# Editing a nanobody against an archaeal KTSC domain-containing protein

The target was a KTSC domain-containing protein from Archaea: MTNSKFGQVIAVRKFANGDIELDFYHDDVVTEYRYSSDPSRLGNFPKELAETLASTLSTDICIEIFFGDDGTPTHVELEECDDEDEDDEEEFDEDFVPEES

The starting nanobody, numbered sequentially along its chain, was: EVQLVESGGGLVKPGGSLRLSCAASGFTISDYDMAWFRQAPGKEREFVSAIFSTGLTIYARSVKGRFTISRDNAKNSLYLQMNSLRAEDTAVYYCAAKYGDPVALINGRPDYWGQGTLVTVSS

Predicted starting complex, target first:
């Protein structure tokens, strides 16, 4: 199952009671996720995942959030948003031939 | 008195490049979340890219990999480097600034807008 969203955390709000709110930019939209210490809150984001996402603020880290069939977050994967390693100043060459060849 | 003044727009052929500038006055650009928006004739103004006060940058999917947002705090200016331009990039480009609210900024609710600079991509 590849029910996931890939994006970046753009804002974090941490409250004195331990609640965490996150604004997650993905697919040209922002989705708000929240960990609440109130266990009755619907759609509560797991505390450990919320803390992990919050730690990526102001970094070059992108996040893939995976969801179970019931829509609850199950895990996340972290990766670089940008690839800094490639020097592609090598000789420019069009070595594949799409339909026009 | 806050002003945002865009410049650098013009006519360019497909595949070409342009660099837009936005000179800010009346506030310190590094304290604000800054963005570029664009509006094509007959369409709604749409988000292009943002650089937040933290230095974090984001891009709309339609421009990611082709456009680069940056700022120069010493010159109090915001920039948009636009490469590999396409006809669909034709629009008036607007600089925008918002204090302390990234979500409001990217949803088109900044504190300040510039007047816009026209970019035309045409053969």
């Amino acid at each position: 199952m590849t029910n996931s969203k890939f994006g970046q955390v753009i804002a974090v709000r941490k409250f004195a009671n331990g609640d965490i709110e996150l604004d997650f930019y993905h697919d040209d939209v922002v989705t708000e996720y929240r960990y609440s210490s109130d266990p009755s809150r619907l759609g509560n984001f797991p505390k450990e995942l919320a803390e992990t996402l919050a730690s990526t603020l102001s970094t070059d880290i992108c996040i893939e959030i995976f969801f179970g069939d019931d829509g609850t977050p199950t895990h996340v994967e972290l990766e670089e948003c940008d690839d800094e390693d490639e020097d592609d100043e090598e000789e420019f060459d069009e070595d594949f031939v799409p339909e026009e060849s | 008195e806050v002003q945002l003044v865009e410049s650098g727009g013009g006519l360019v052929k497909p595949g070409g490049s342009l660099r837009l500038s936005c000179a800010a006055s009346g506030f310190t650009i590094s304290d604000y979340d800054m963005a570029w928006f664009r509006q094509a004739p007959g369409k709604e103004r749409e988000f292009v890219s943002a650089i937040f006060s933290t230095g974090l940058t984001i891009y709309a999917r339609s421009v990611k990999g082709r456009f680069t947002i940056s700022r120069d705090n010493a010159k109090n200016s915001l920039y948009l480097q636009m490469n590999s331009l396409r006809a669909e990039d034709t629009a008036v480009y607007y600089c925008a600034a918002k204090y302390g609210d990234p979500v409001a900024l990217i949803n088109g609710r900044p504190d300040y807008w510039g007047q816009g600079t026209l970019v035309t991509v045409s053969s």

All structures and effects on binding were computational predictions rather than measurements.

## T54L

Variant T54L, in CDR2, was predicted to preserve affinity. Thr54 had only grazed Ser58 in a target loop, whereas the longer leucine packed against it. This closer contact brought no evident advantage, so the starting design remained the parent, the best design so far and the basis for the next variant.

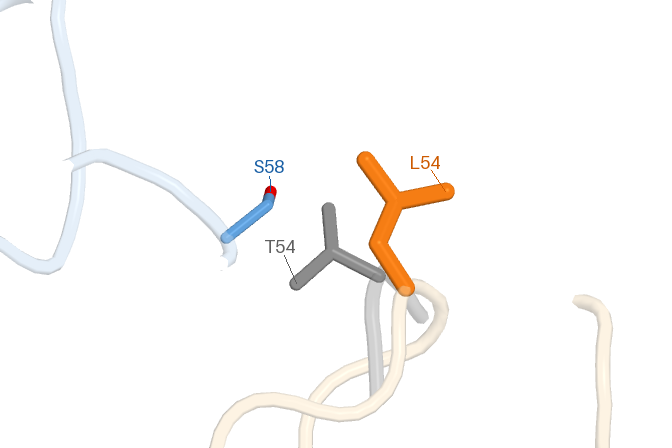
T54L beside target Ser58, with the old side chain in gray, the new one in orange and the target in blue. Here and below, any dashes link polar atoms that lie close in one sampled model; some don't hold up in repeat predictions, and the text doesn't count them.

## V103T

Versus the parent, the CDR3 variant V103T was predicted to be the stronger binder. Val103 had rested against the target's strand residues Asp23 and Val30. Threonine, similar in shape but bearing a hydroxyl, kept the Val30 contact and formed a hydrogen bond to Asp23, which probably suited this partly charged, partly nonpolar patch. The pose also shifted, bringing binder Thr54 against target Ser58 and binder Pro102 against target Ile10. V103T was carried forward.

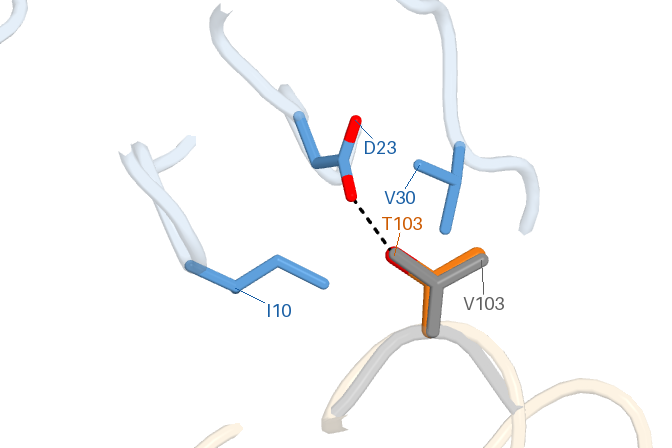
V103T with target Ile10, Asp23 and Val30, the old binder superimposed on the new pose.

## T103S

Applied to the parent, T103S disfavored predicted binding. The pose shifted, and the hydrogen bond to target Asp23 and the packing against target Val30 gave way to marginal contacts. Serine retains a hydroxyl but lacks threonine's methyl group, suggesting that the branched shape helped seat the side chain. Thr103 was kept.

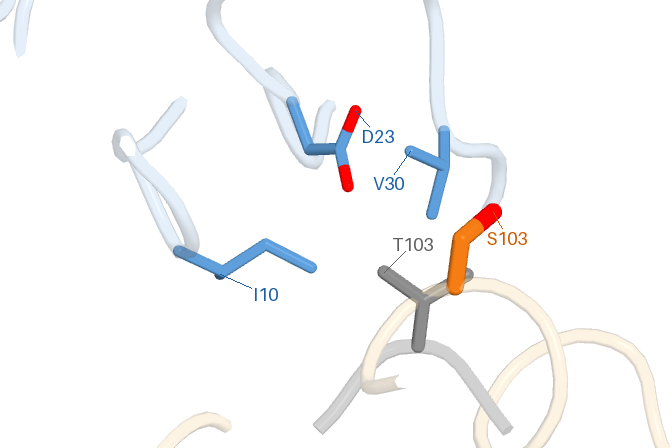
T103S near target Ile10, Asp23 and Val30.

## D33N, T54S, T103V and R109N

The variant combining D33N, T54S, T103V and R109N was predicted to have much lower affinity. Binder positions 33 (CDR1) and 109 (CDR3) had no stable target contact before or after. In a shifted pose, Ser54 still lay against target Ser58, while Val103 met target Asp23 and Val30 without the hydrogen bond. Losing that bond may have contributed, as might removing two charges, but no single edit could be blamed. The parent was retained.

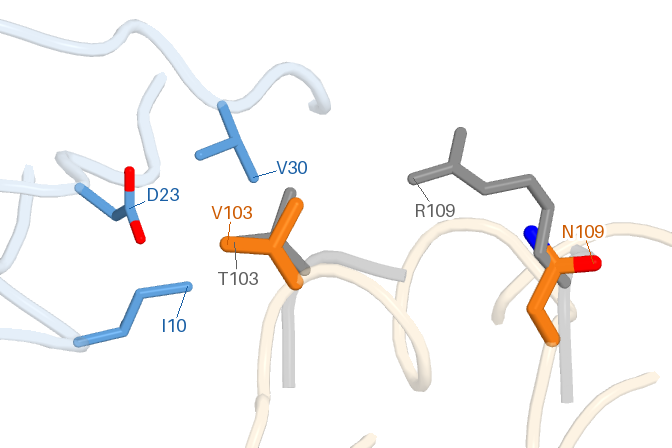
T103V and R109N, shown with target Ile10, Asp23 and Val30.

## I106V

Compared with the parent, the CDR3 variant I106V was expected to bind more strongly. Both side chains packed against target Tyr25 and Val30, so the contacts alone did not explain the gain. Valine is one carbon smaller and may have let the loop settle more comfortably as the pose shifted. I106V joined V103T in the parent.

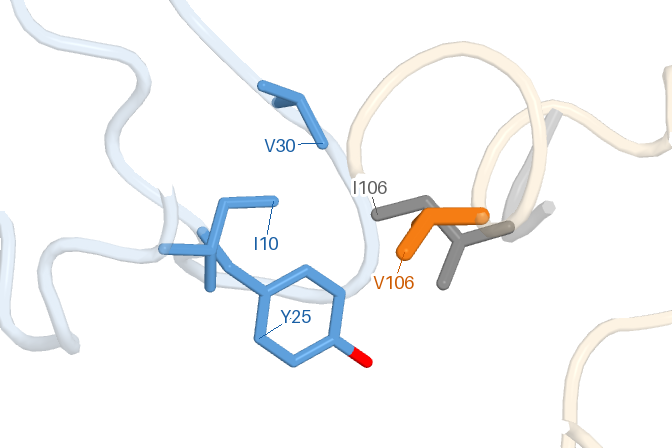
I106V among target Ile10, Tyr25 and Val30.

## I58T

Introducing I58T into CDR2 strongly disfavored modelled binding. Ile58 had packed against target Tyr25. In the shifted pose, threonine instead met target Val29 and hydrogen-bonded to target Thr31. These new contacts were apparently a poor exchange for hydrophobic packing against the tyrosine, and the edit was discarded.

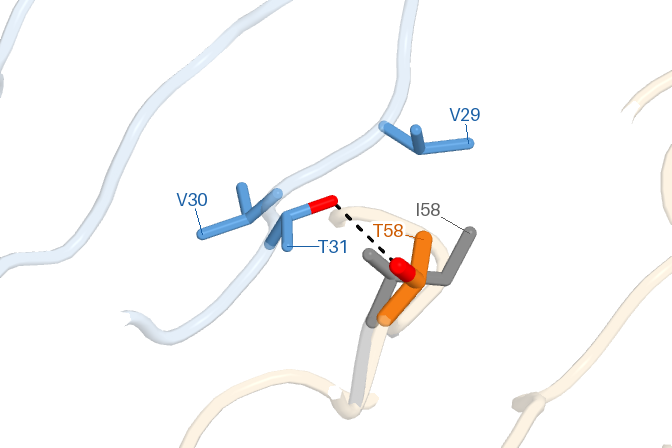
I58T with target Val29, Val30 and Thr31, the old binder superimposed on the new pose.

## L56V

Variant L56V, in CDR2, was computed to leave affinity about unchanged. Leu56 had contacted target Ile10, while the shorter valine lay against target Ser58. Binder Pro102 also gained a contact with target Ala11. The gains and the loss may have balanced, and the parent kept Leu56.

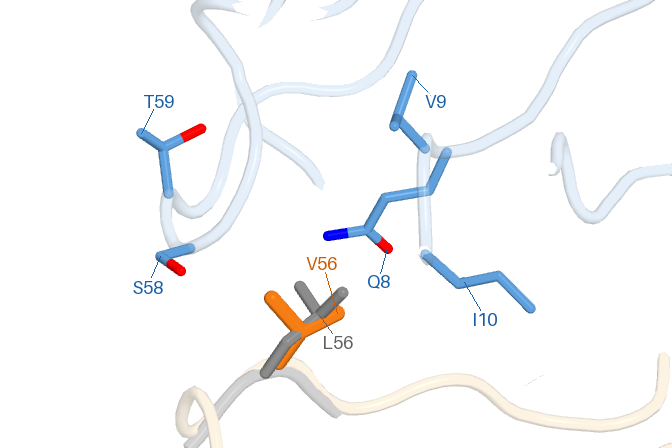
L56V beside target Gln8, Val9, Ile10, Ser58 and Thr59.

## P102S

Against the parent, the CDR3 variant P102S was predicted to be the weaker binder. The proline ring had packed against target Ile10, which serine scarcely reached. A small polar residue offers less surface to an aliphatic neighbour, and removing proline may also have loosened the loop. The edit was not retained.

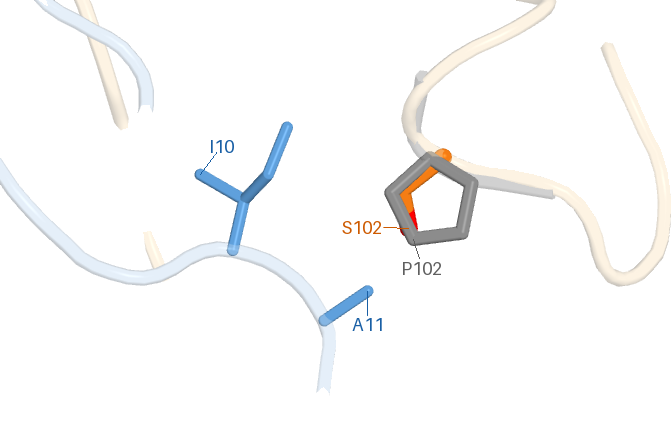
P102S near target Ile10 and Ala11.

## F52I, T54Y, I58P and V106I

Applied together, F52I, T54Y, I58P and V106I greatly disfavored predicted binding. In CDR2, Ile52 and Pro58 preserved contacts with target Ile10 and Tyr25, respectively, and Tyr54 reached target Leu57 as well as Ser58. In CDR3, Ile106 added target Val29 to its partners. As the pose shifted, binder Asn107 packed against target Val30 and hydrogen-bonded to its backbone, while binder Pro102 lost target Ile10.

Added contacts thus did not ensure a better design. The set reversed the favorable I106V edit, and proline may have strained the CDR2 backbone, but the effects could not be separated. The parent was unchanged.

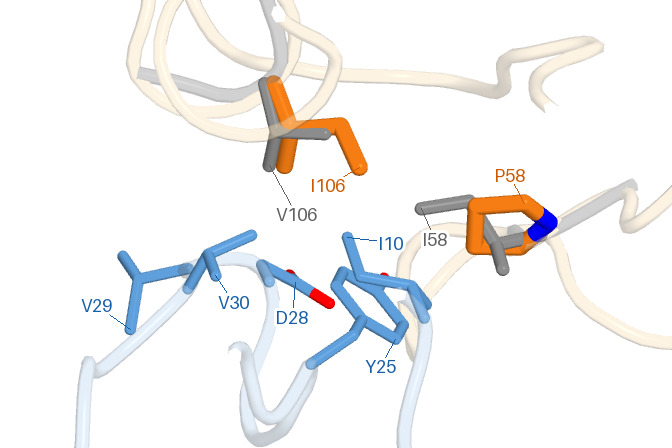
V106I and I58P with target Ile10, Tyr25, Asp28, Val29 and Val30, the old binder superimposed on the new pose.

## I58F

Variant I58F was predicted to lower affinity sharply. The nanobody could no longer be placed reliably on the target, so no new contacts could be assigned. Phenylalanine is hydrophobic, but its rigid ring may not have fitted where isoleucine met target Tyr25. Ile58 stayed.

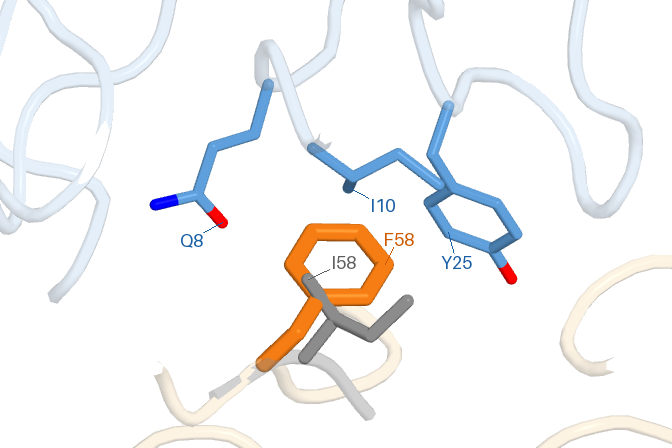
I58F with target Gln8, Ile10 and Tyr25.

## L56Y, I58L, T103I and V106F

Relative to the parent, the variant carrying L56Y, I58L, T103I and V106F was expected to bind far more weakly. The original residues had collectively engaged target Ile10, Asp23, Tyr25 and Val30, and their replacements yielded no dependable pose. Three of the edits added bulk, making crowding plausible, although none was isolated here. All were discarded.

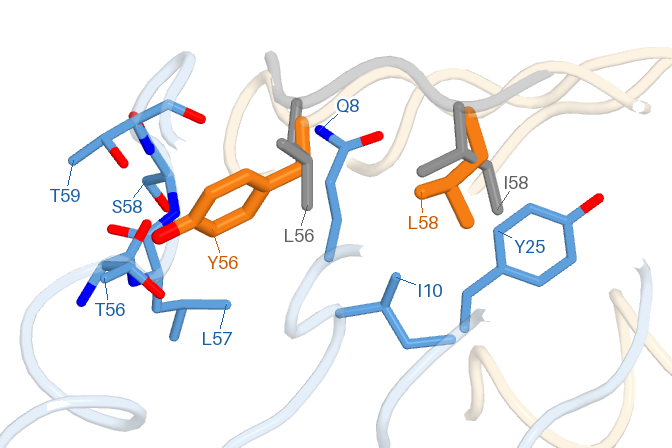
L56Y and I58L near target Gln8, Ile10, Tyr25 and Thr56 to Thr59, the variant superimposed on the parent's pose.

## N107Y

Applied to the parent's CDR3, N107Y favored predicted binding. Asn107 had only brushed target Val30. With a shift in pose, tyrosine packed against that residue and hydrogen-bonded to its backbone. A longer side chain with both a ring and a hydroxyl probably suited a strand offering nonpolar surface beside polar backbone groups. N107Y was carried forward with V103T and I106V.

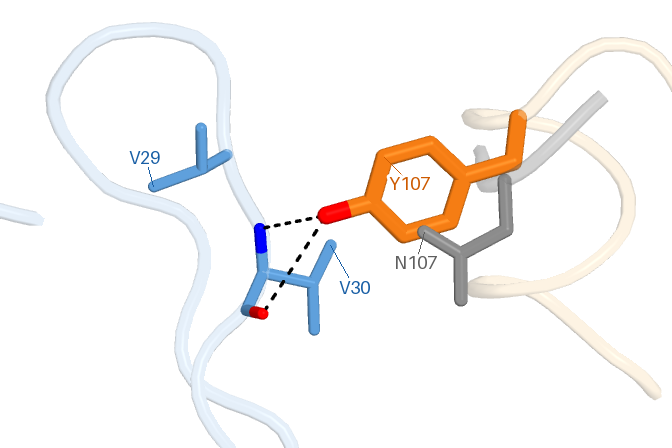
N107Y beside target Val29 and Val30.

## I58M

Variant I58M was computed to have far lower affinity. In this parent, Ile58 lay against both Ile10 and Tyr25 of the target, whereas methionine left the binding arrangement uncertain. A flexible, unbranched chain apparently could not stand in for isoleucine's compact shape, despite also being nonpolar. The edit was dropped.

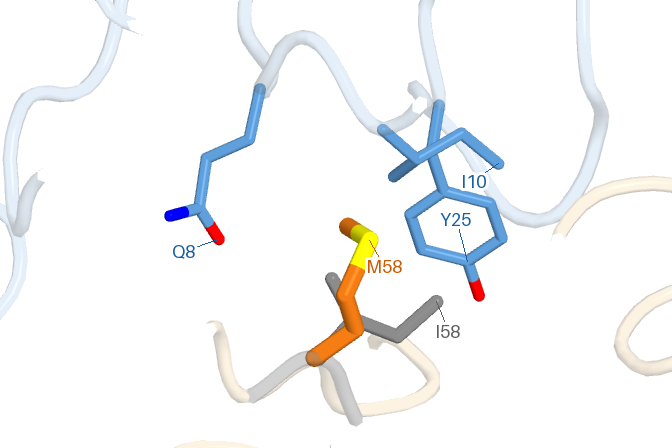
I58M with target Gln8, Ile10 and Tyr25.

## P102K

Versus the parent, P102K gave the weaker predicted binder. Lysine still packed against target Ile10, presumably through its aliphatic stem. The pose shifted, however, and binder Tyr107 gained target Val29 while binder Thr54 lost target Ser58. The contacts gave no clear cause, though proline's rigidity may have been useful in this background, as P102S had also suggested. The parent was retained.

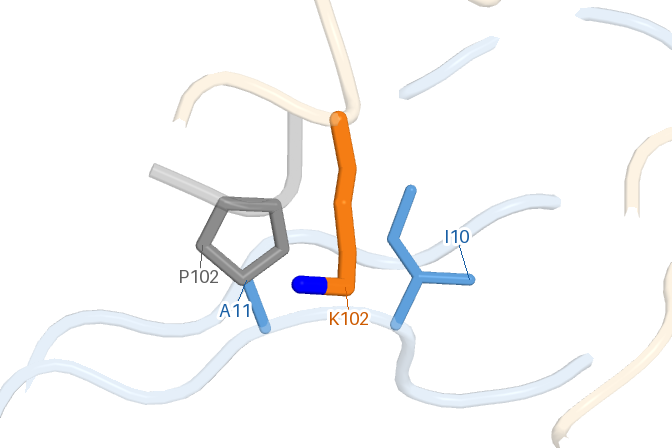
P102K near target Ile10 and Ala11.

## T54S, L56Q, P102K and T103V

Introduced together, T54S, L56Q, P102K and T103V favored modelled binding. In a shifted pose, Gln56 gave up leucine's contact with target Ile10, hydrogen-bonded to the backbone of target Val9 and packed against target Ser58, which binder Ser54 now only skimmed. Lys102 maintained contact with target Ile10. Val103 lay against target Asp23 and Val30, without threonine's hydrogen bond.

The backbone bond from Gln56 was a plausible contributor, but L56Q was never tested alone. P102K had been unfavorable by itself and threonine had earlier outperformed valine at position 103, so those costs were either outweighed or altered in this combination. All four edits entered the parent.

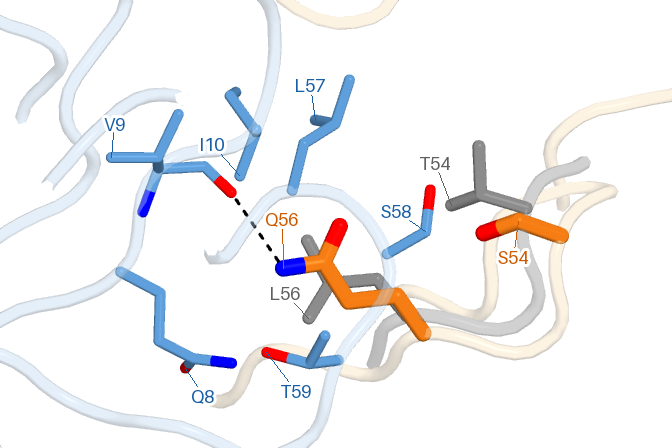
L56Q and T54S among target Gln8, Val9, Ile10, Leu57, Ser58 and Thr59.

## V103I

Variant V103I was predicted to reduce affinity greatly. Isoleucine left valine's partners, target Asp23 and Val30, for target Ile10. The pose shifted, and the binder's framework residue Arg61 lost its salt bridge to target Asp28. One extra carbon seemed to exceed the available room, with consequences elsewhere in the interface. Val103 was kept.

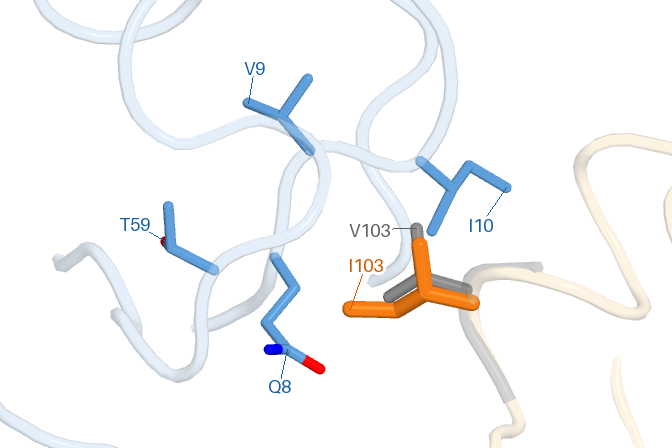
V103I with target Gln8, Val9, Ile10 and Thr59, the old binder superimposed on the new pose.

## Q56R

Compared with the parent, the Q56R variant was expected to be a much weaker binder. The hydrogen bond to the target's Val9 backbone and the packing against its Ser58 were lost, and arginine met target Cys81 in a different pose. Although the target is acidic, this long cationic side chain apparently could not occupy glutamine's site. The edit was rejected.

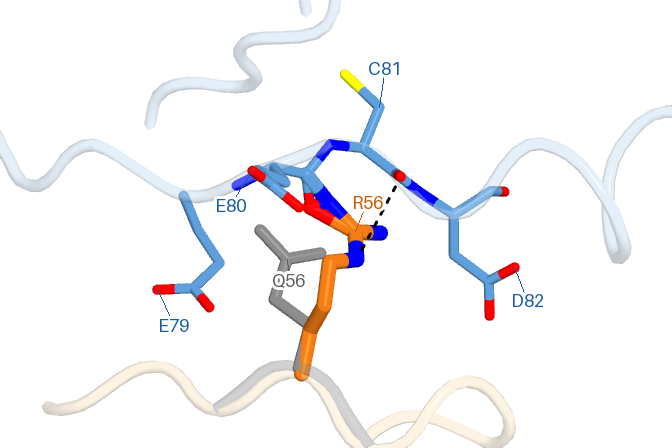
Q56R with target Glu79, Glu80, Cys81 and Asp82, the old binder superimposed on the new pose.

## F52W

Applied to the parent's CDR2, F52W strongly disfavored predicted binding. Both aromatic residues packed against target Ile10, leaving the loss unexplained by the contacts. The larger indole may have fitted less well between the target and the neighbouring binder loops. Phe52 remained.

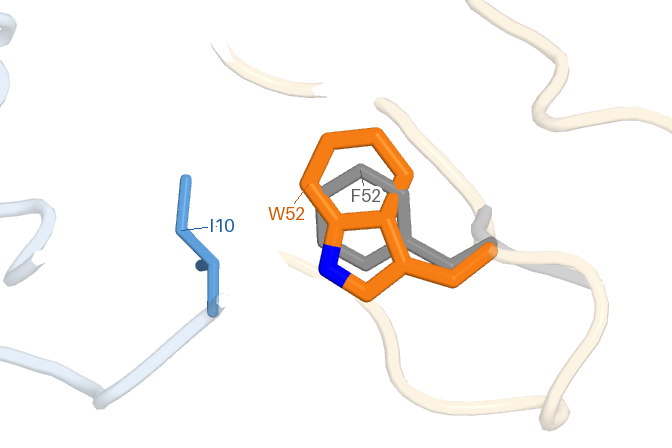
F52W beside target Ile10.

## V106Y

Variant V106Y was computed to lose much of the parent's affinity. Val106 had sat against target Tyr25 and Val30, but with tyrosine no trustworthy complex emerged. Together with the earlier advantage of valine over isoleucine, this suggested a site with little spare room. The edit was not adopted.

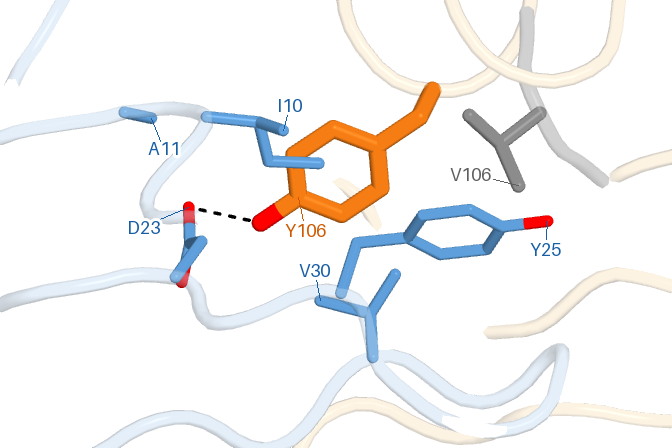
V106Y with target Ile10, Ala11, Asp23, Tyr25 and Val30.

## The design carrying T54S, L56Q, P102K, I106V and N107Y

The best design overall differed from the start by T54S, L56Q, P102K, I106V and N107Y, position 103 having returned to valine. It was predicted to bind far better than the starting nanobody, and its interface was modelled with confidence.

Its sequence was: EVQLVESGGGLVKPGGSLRLSCAASGFTISDYDMAWFRQAPGKEREFVSAIFSSGQTIYARSVKGRFTISRDNAKNSLYLQMNSLRAEDTAVYYCAAKYGDKVALVYGRPDYWGQGTLVTVSS

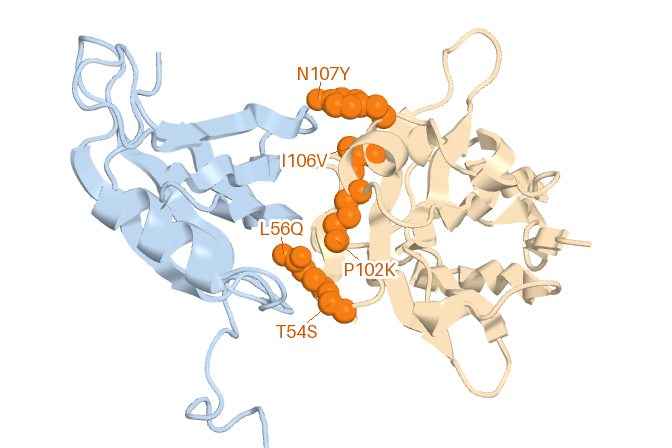
The whole final complex, with the target in pale blue, the binder in pale orange and the side chains that differ from the start as orange spheres.

## What the predictions favored

The predictions favored closely fitted nonpolar side chains over the target's strand residues Ile10, Tyr25 and Val30. Binder Phe52 and Lys102 covered Ile10; framework Phe47, Ile58 and Val106 met Tyr25; and Val103, Val106 and Tyr107 met Val30. Isoleucine was preferred at binder position 58, where every variant with a replacement fared far worse. Position 106 favored the small valine and position 52 phenylalanine. Position 103 suited a small branched residue, with threonine ahead in the direct comparison and valine present in the best combination.

Polar contacts surrounded this core. Binder Arg61 formed salt bridges with target Asp27 and Asp28, and backbone hydrogen bonds linked binder Thr57 and Tyr59 to target Gln8 and Tyr25, respectively. Binder Tyr107 and Gln56 bonded to the target backbone at Val30 and Val9, although only the tyrosine's benefit was shown in isolation. Position 54 appeared more tolerant, while lysine at 102 was accepted only alongside other edits.

The predictions argued against extra bulk at binder positions 52, 103 and 106, serine at 102 or 103, arginine at 56, and exchanging Ile58 even for another hydrophobic residue. Overall, they favored keeping the core compact and adding hydrogen bonds to the target backbone around it.